# Mutating a nanobody against a Sphingomonas PqqD family protein

The target is a PqqD family protein from an unclassified Sphingomonas, possibly a single domain of it.

Target sequence: MTITDDMMISQTGNALSTEIDGEAVLIGLETGRYFGLDSIGTEIWRRIEQPCRLDRLCTDLAEAFEGDPAMITAETRAFLALLVERDLARAA

Starting nanobody, numbered sequentially along the chain: QVQLQESGGGLVAAGGSLRLSCAASGNTFSIDIMGWYRQAPGKERELVASIFTTGLTAYADSVKGRFTISRDNAKNTVYLAMASLKPEDTAVYYCAAHELERSDDGPLWPIDPEYWGQGTQVTVSS

Folding the sequences together gives this model.
């Protein structure tokens, strides 16, 4: 699955989530599988409650977090690919 | 270590009700998620209902509107109120619990139940 800069990323609605100590825990509604997110993953998850362009998301995250913007972008893309693979997010 | 003990199973007529209990004992302060699973003969174990320490609950589609999960924090006990029972609900019901421990494997990791009860039989006759 290849996610490109102009794609819109959003949650699929196939999971419910809650935050424990500032980090999200997800439960897939059809699979019954649980997943934990770290602090950066949690911020990405919040930001895709509504559709968001990948390039805008990465730019906004690079501004919001200290660190190498290229690394932040690469890690964000890898994380989103995992979410799409697990049917927790969609790219269109 | 955490021990889970289910109770409340039995034989009930279709349309009836049962209330399952799951008492947790031991080092329970780190338990963040508790839930009920069930396994019918010849089928895979499936999630029935979950409750998080935050109060969030989740239900399998097959039981929505009929089952209610709840928690008594003072007793470390989780309940499953089952109403409008159907023969299809016949199964062994298992209580399960999770500790949320952060993985170093990346920003997303699966959380599998760490503790299981021995199960309680629910049989719904037609």
């Amino acid at each position: 699955m290849t996610i490109t800069d102009d794609m819109m990323i959003s949650q699929t609605g196939n999971a419910l989530s809650t935050e424990i100590d500032g980090e999200a825990v997800l439960i897939g509604l059809e699979t019954g599988r649980y997943f934990g997110l770290d602090s950066i993953g949690t911020e990405i998850w919040r930001r895709i409650e509504q559709p968001c362009r990948l390039d805008r998301l990465c730019t906004d995250l690079a501004e919001a977090f200290e660190g190498d913007p290229a690394m932040i972008t690469a890690e964000t893309r890898a994380f989103l690919a995992l979410l799409v693979e697990r049917d927790l997010a969609r790219a269109a | 270590q955490v021990q889970l003990q289910e109770s409340g199973g039995g034989l009930v007529a279709a349309g009836g009700s049962l209330r399952l209990s799951c008492a947790a004992s031991g080092n329970t302060f780190s338990i963040d998620i508790m839930g009920w699973y069930r396994q019918a003969p010849g089928k895979e174990r499936e999630l029935v209902a979950s409750i998080f320490t935050t109060g969030l609950t989740a239900y399998a589609d097959s039981v929505k509107g009929r089952f209610t999960i709840s928690r008594d924090n003072a007793k470390n006990t989780v309940y499953l109120a089952m109403a409008s029972l159907k023969p299809e609900d016949t199964a062994v019901y298992y209580c399960a619990a999770h500790e949320l421990e952060r993985s170093d494997d990346g920003p997303l990791w699966p959380i599998d139940p760490e503790y299981w009860g021995q199960g309680t039989q629910v049989t719904v006759s037609s």

However plausible they look, all structures and binding effects here are computed, not measured.

## 1. T54I

Is T54I a gain-of-affinity mutation? No, it reduces predicted affinity. In the binder's CDR2, T54 touches and hydrogen-bonds to target T18. Isoleucine finds no lasting contact, suggesting that a nonpolar side chain suits this spot poorly. The starting sequence remains the working design.

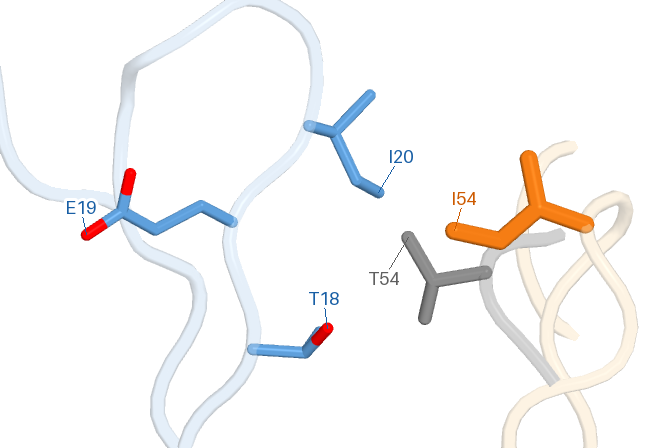
T54I beside target T18, E19 and I20, with the old side chain gray, the new one orange and target residues blue. In every panel, a dashed line is a polar contact in that particular model; only those that persist from model to model count as bonds in the text.

## 2. F52Y

Is F52Y likely to harm binding? Yes, the predicted harm is large. In CDR2, F52 sits against the target's strand residues T18, V25, I27 and Y34. The variant cannot be placed reliably on the target, perhaps because this largely nonpolar patch cannot accommodate an added hydroxyl. F52 stays.

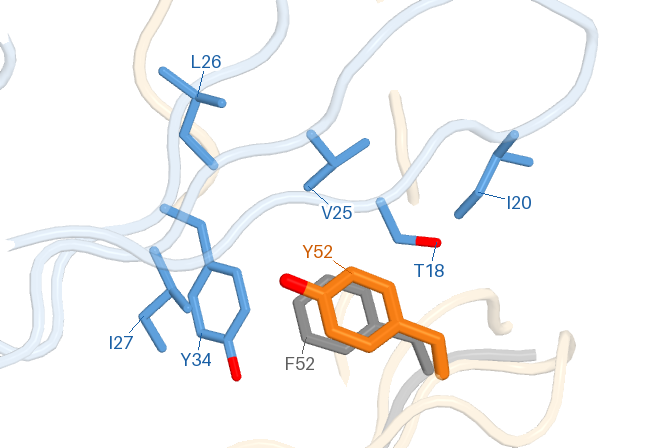
F52Y among target T18, V25, I27 and Y34.

## 3. T54N/L100I

Could you say whether T54N/L100I favors binding? It is predicted to be about neutral. N54 gives up the hydrogen bond to target T18, and I100 in CDR3 only grazes target I20 and V25, which leucine rested against. Binder I111 gains contact with target V25, possibly compensating. The pair is not adopted.

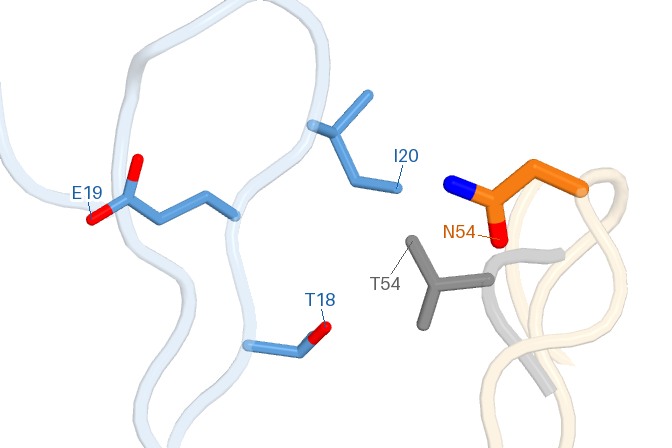
T54N near target T18, E19 and I20.

## 4. T54A/W109F

Does the T54A/W109F variant hold the target as well as before? No, its modelled hold is far weaker, and it is dropped. Alanine cannot keep threonine's hydrogen bond to target T18, while phenylalanine shrinks the CDR3 ring that lies along target G36, L37 and D38. No trustworthy binding arrangement emerges, and either mutation could be responsible.

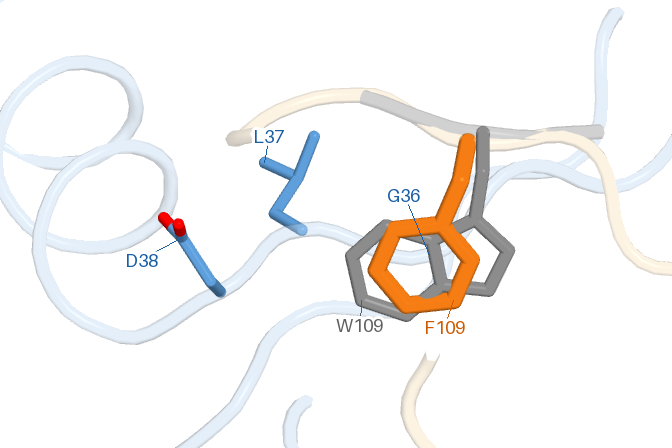
W109F alongside target G36, L37 and D38.

## 5. P107R

Tighter or looser binding after P107R? Tighter, by prediction. In CDR3, P107 shares a backbone hydrogen bond with target D38 and touches F79. Arginine keeps both, reaches the target's helical I40 and G41, and forms salt bridges with its D38 and E75. Greater reach and a polar tip probably suit this acidic site. P107R joins the working design.

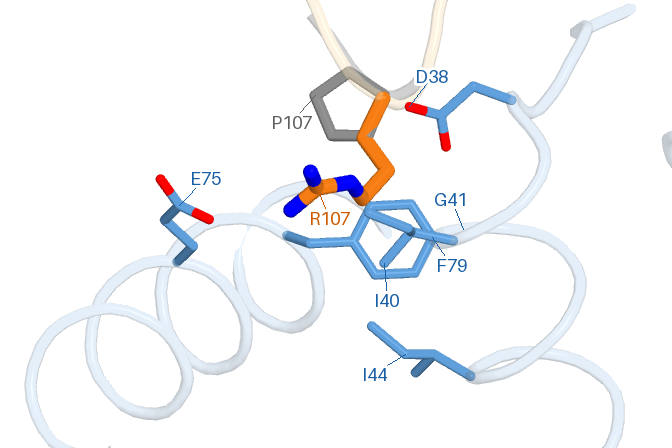
P107R with target D38, I40, G41, E75 and F79.

## 6. P110Y/I111Y

Does P110Y/I111Y raise binding? It doesn't; it lowers predicted binding and is discarded. Both CDR3 tyrosines retain the old contacts. Y110 also touches target R33 and hydrogen-bonds to R86, and Y111 reaches target V25. However, binder L108 loses target F79 and L83, so the bulky rings may shift the loop away from that helix.

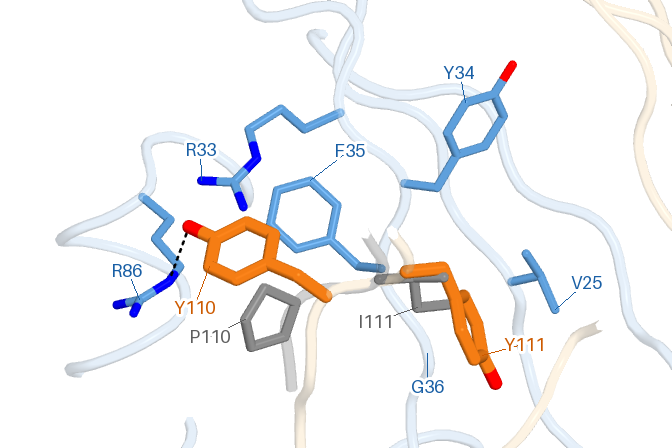
P110Y/I111Y near target V25, R33, Y34, F35 and R86.

## 7. L108N/I111S

Does L108N/I111S bring a gain in affinity? No, computed affinity falls sharply, and the variant is set aside. Binder L108 nestles among target F35, L37, F79 and L83, while I111 covers target Y34 through G36. Polar replacements presumably sacrifice this hydrophobic burial, though there is no dependable model of the complex to show it.

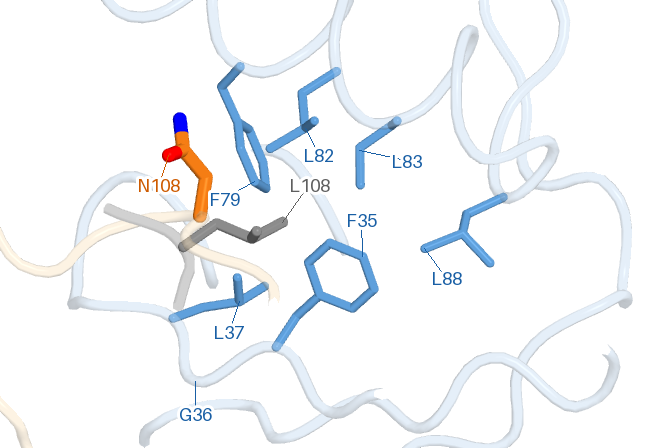
L108N among target F35, L37, F79 and L83.

## 8. S50A/T53S

Is S50A/T53S likely to be harmful? Yes, weaker binding is expected, so neither CDR2 mutation is kept. A50 still touches target Y34 but lacks serine's hydrogen bond to it. Position 53 only brushes target I20 either way. The missing hydroxyl is a plausible cause, although the pair does not isolate it.

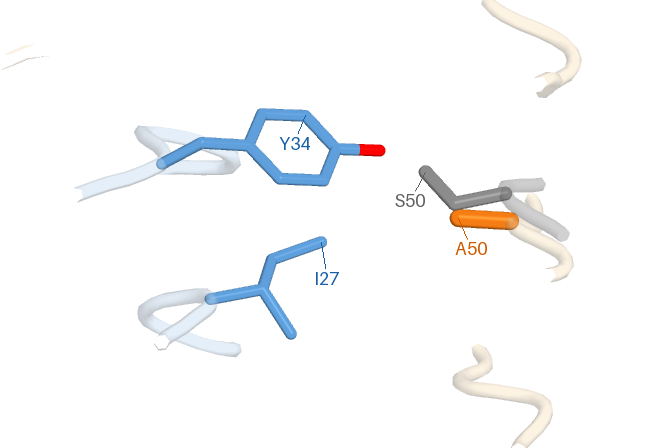
S50A beside target I27 and Y34.

## 9. I33R/T53F

Would you call I33R/T53F favorable for binding? No, it is predicted to be strongly unfavorable. In CDR1, I33 leans on target Y34, while binder T53 hardly reaches target I20. The variant's placement is uncertain; a charge beside the aromatic ring or extra bulk at 53 might disrupt the fit. Both are left out.

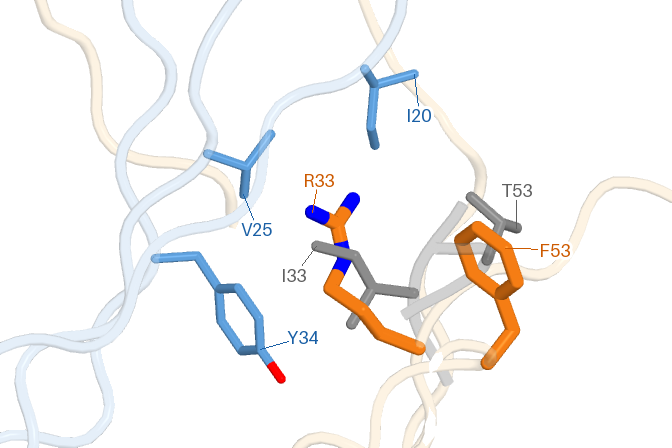
I33R/T53F with target I20, V25 and Y34.

## 10. L100I/P110D

Does the L100I/P110D variant still hold on as well? Yes, and even better in the prediction. D110 keeps proline's contact with target F35 and adds a salt bridge to R86, which binder L108 now also touches. I100 retains target V25 but loses I20. The charge pairing may help, though its effect is not isolated. Both mutations enter the working design.

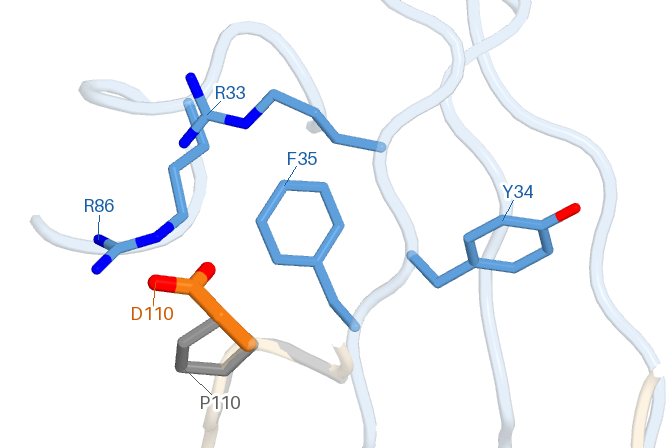
P110D near target R33, F35 and R86.

## 11. H98L

Is binding tighter or looser with H98L? Tighter, as modelled, and the mutation is carried forward. Both side chains at this CDR3 position rest on target Y34, and binder I111 loses contact with target G36, so the contacts don't explain the gain. Leucine may simply be easier to bury than polar histidine.

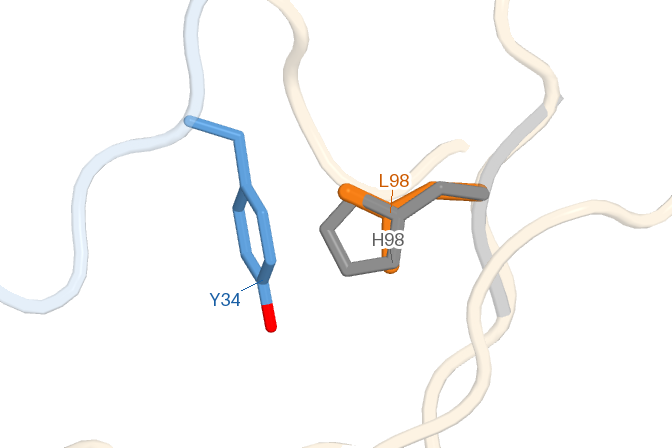
H98L beside target Y34.

## 12. F52P/I100V

Does F52P/I100V strengthen binding? It doesn't; predicted binding drops greatly. P52 keeps only target T18, giving up V25, I27 and Y34, and binder T54 loses its hydrogen bond. V100 touches target I20 as well as V25. Losing the aromatic ring seems the likelier cause, and the working design is unchanged.

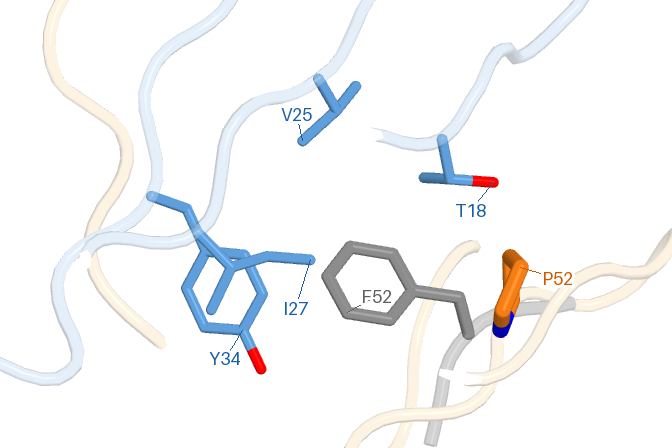
F52P with target T18, V25, I27 and Y34.

## 13. F52L/A58V

Is F52L/A58V a gain-of-affinity pair? No, it greatly reduces predicted affinity and is rejected. L52 only skims the four target residues that phenylalanine covered, and binder T54 again loses target T18. In CDR2, V58 touches target I27 as alanine did. Leucine may underfill the patch, though valine could share the blame.

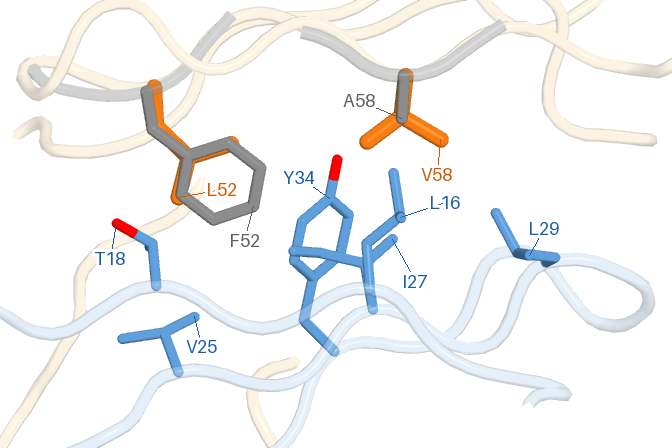
F52L/A58V near target T18, V25, I27 and Y34.

## 14. R107Y

Is R107Y likely to hurt binding? No, it is predicted to be about neutral. Tyrosine loses both salt bridges but keeps the backbone bond to target D38, hydrogen-bonds to its E75 and reaches its I44. Packing and a polar tip apparently can stand in for charge. The working design keeps R107.

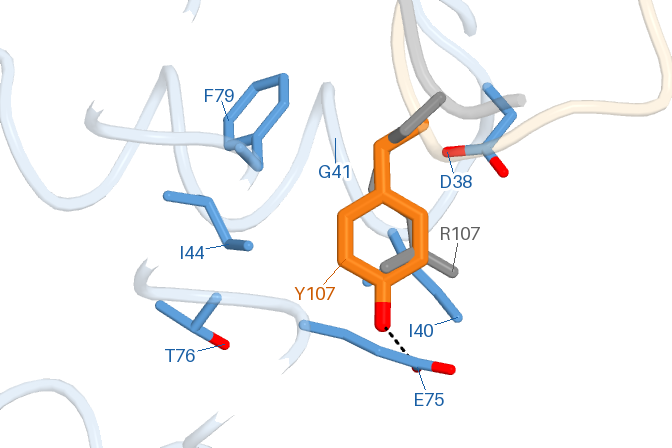
R107Y among target D38, I40, I44, E75 and F79.

## 15. G106E/L108I

Could you say whether G106E/L108I is favorable? Yes, computed binding improves, and both CDR3 mutations are kept. E106, like glycine, scarcely meets target D38. I108 retains target L37 and F79 and trades L83 and R86 for F35 and L82, while binder D110 loses its salt bridge to target R86. Isoleucine may fit this hydrophobic surface better, but neither mutation is tested alone.

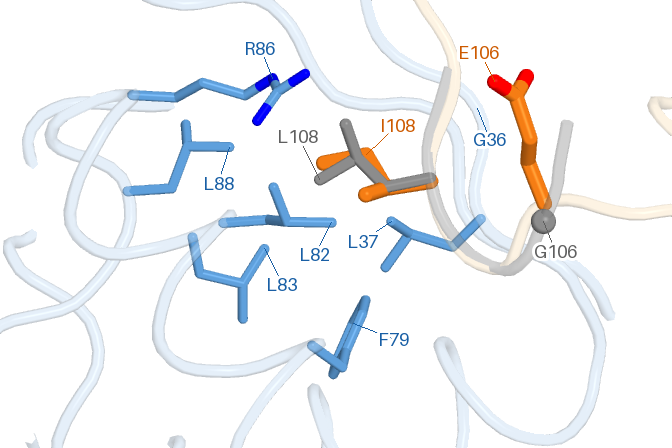
G106E/L108I with target L37, F79, L82, L83 and R86.

## 16. S50N/I111F

Does the S50N/I111F variant grip the target as well as before? No, its predicted grip is much weaker, and it is not retained. N50 loses the hydrogen bond to target Y34, while F111 keeps its backbone bond there. Binder F52 loses target Y34 and T54 loses target T18, suggesting that the larger side chains displace CDR2 despite new contacts elsewhere.

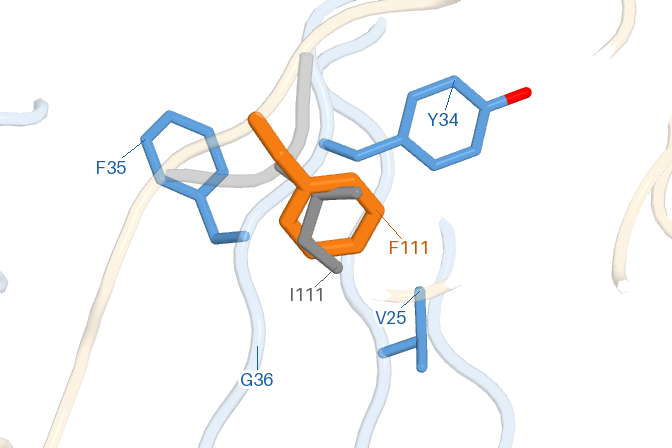
I111F beside target V25, Y34, F35 and G36.

## 17. S50G/I111F

Tighter or looser after S50G/I111F? Far looser, by prediction, so the working design stands. G50 makes no lasting contact, F111 keeps its backbone bond to target Y34, and binder F52 again loses that tyrosine. The repeat hints at crowding by F111, but both variants also remove serine's hydrogen bond.

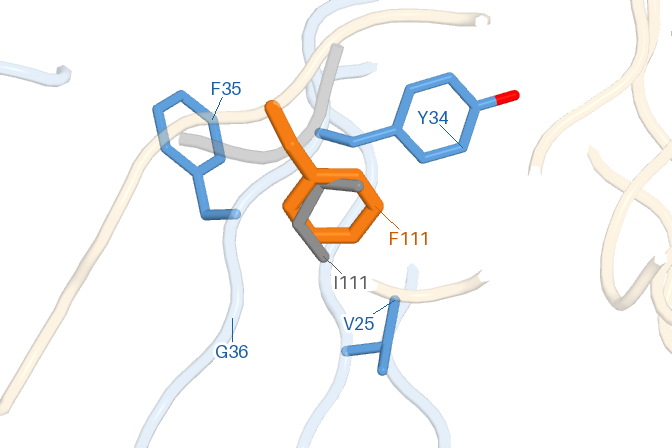
I111F with target V25, Y34, F35 and G36.

## The final design

The best design carries H98L/L100I/G106E/P107R/L108I/P110D. It is predicted to bind far better than the start, with a confidently modelled interface.

Final sequence: QVQLQESGGGLVAAGGSLRLSCAASGNTFSIDIMGWYRQAPGKERELVASIFTTGLTAYADSVKGRFTISRDNAKNTVYLAMASLKPEDTAVYYCAALEIERSDDERIWDIDPEYWGQGTQVTVSS

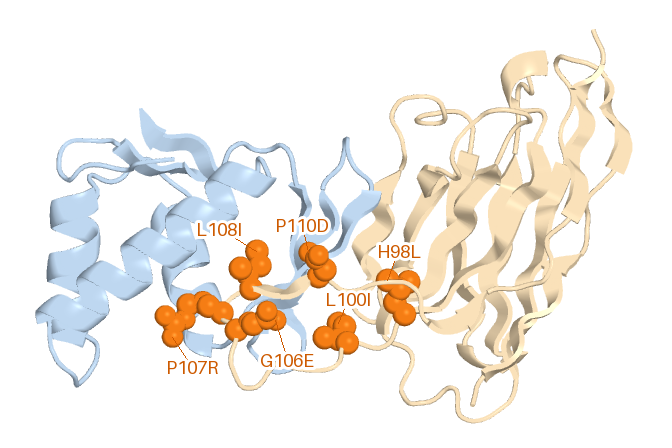
The final complex, with the target pale blue, the binder pale orange and mutated side chains as orange spheres.

## What does this target want from a binder?

On the target's strands, the predictions favor phenylalanine at binder position 52, flanked by the small hydrogen-bonding S50 and T54. Aliphatic side chains at 33, 98 and 111 surround target Y34.

In CDR3, backbone hydrogen bonds run from 107, 109 and 111 to target D38, G36 and Y34. The predictions favor a long, polar-tipped residue at 107, either arginine or tyrosine, and a branched hydrophobic one at 108. The best design also has tryptophan at 109 and aspartate at 110, which ends up paired with target R33, as does binder D112.

The predictions discourage replacing F52 or S50, putting aromatics at 111, and making 108 and 111 polar together, although most of that evidence comes from paired mutations. Extra contacts seem to be worth little when they displace existing ones.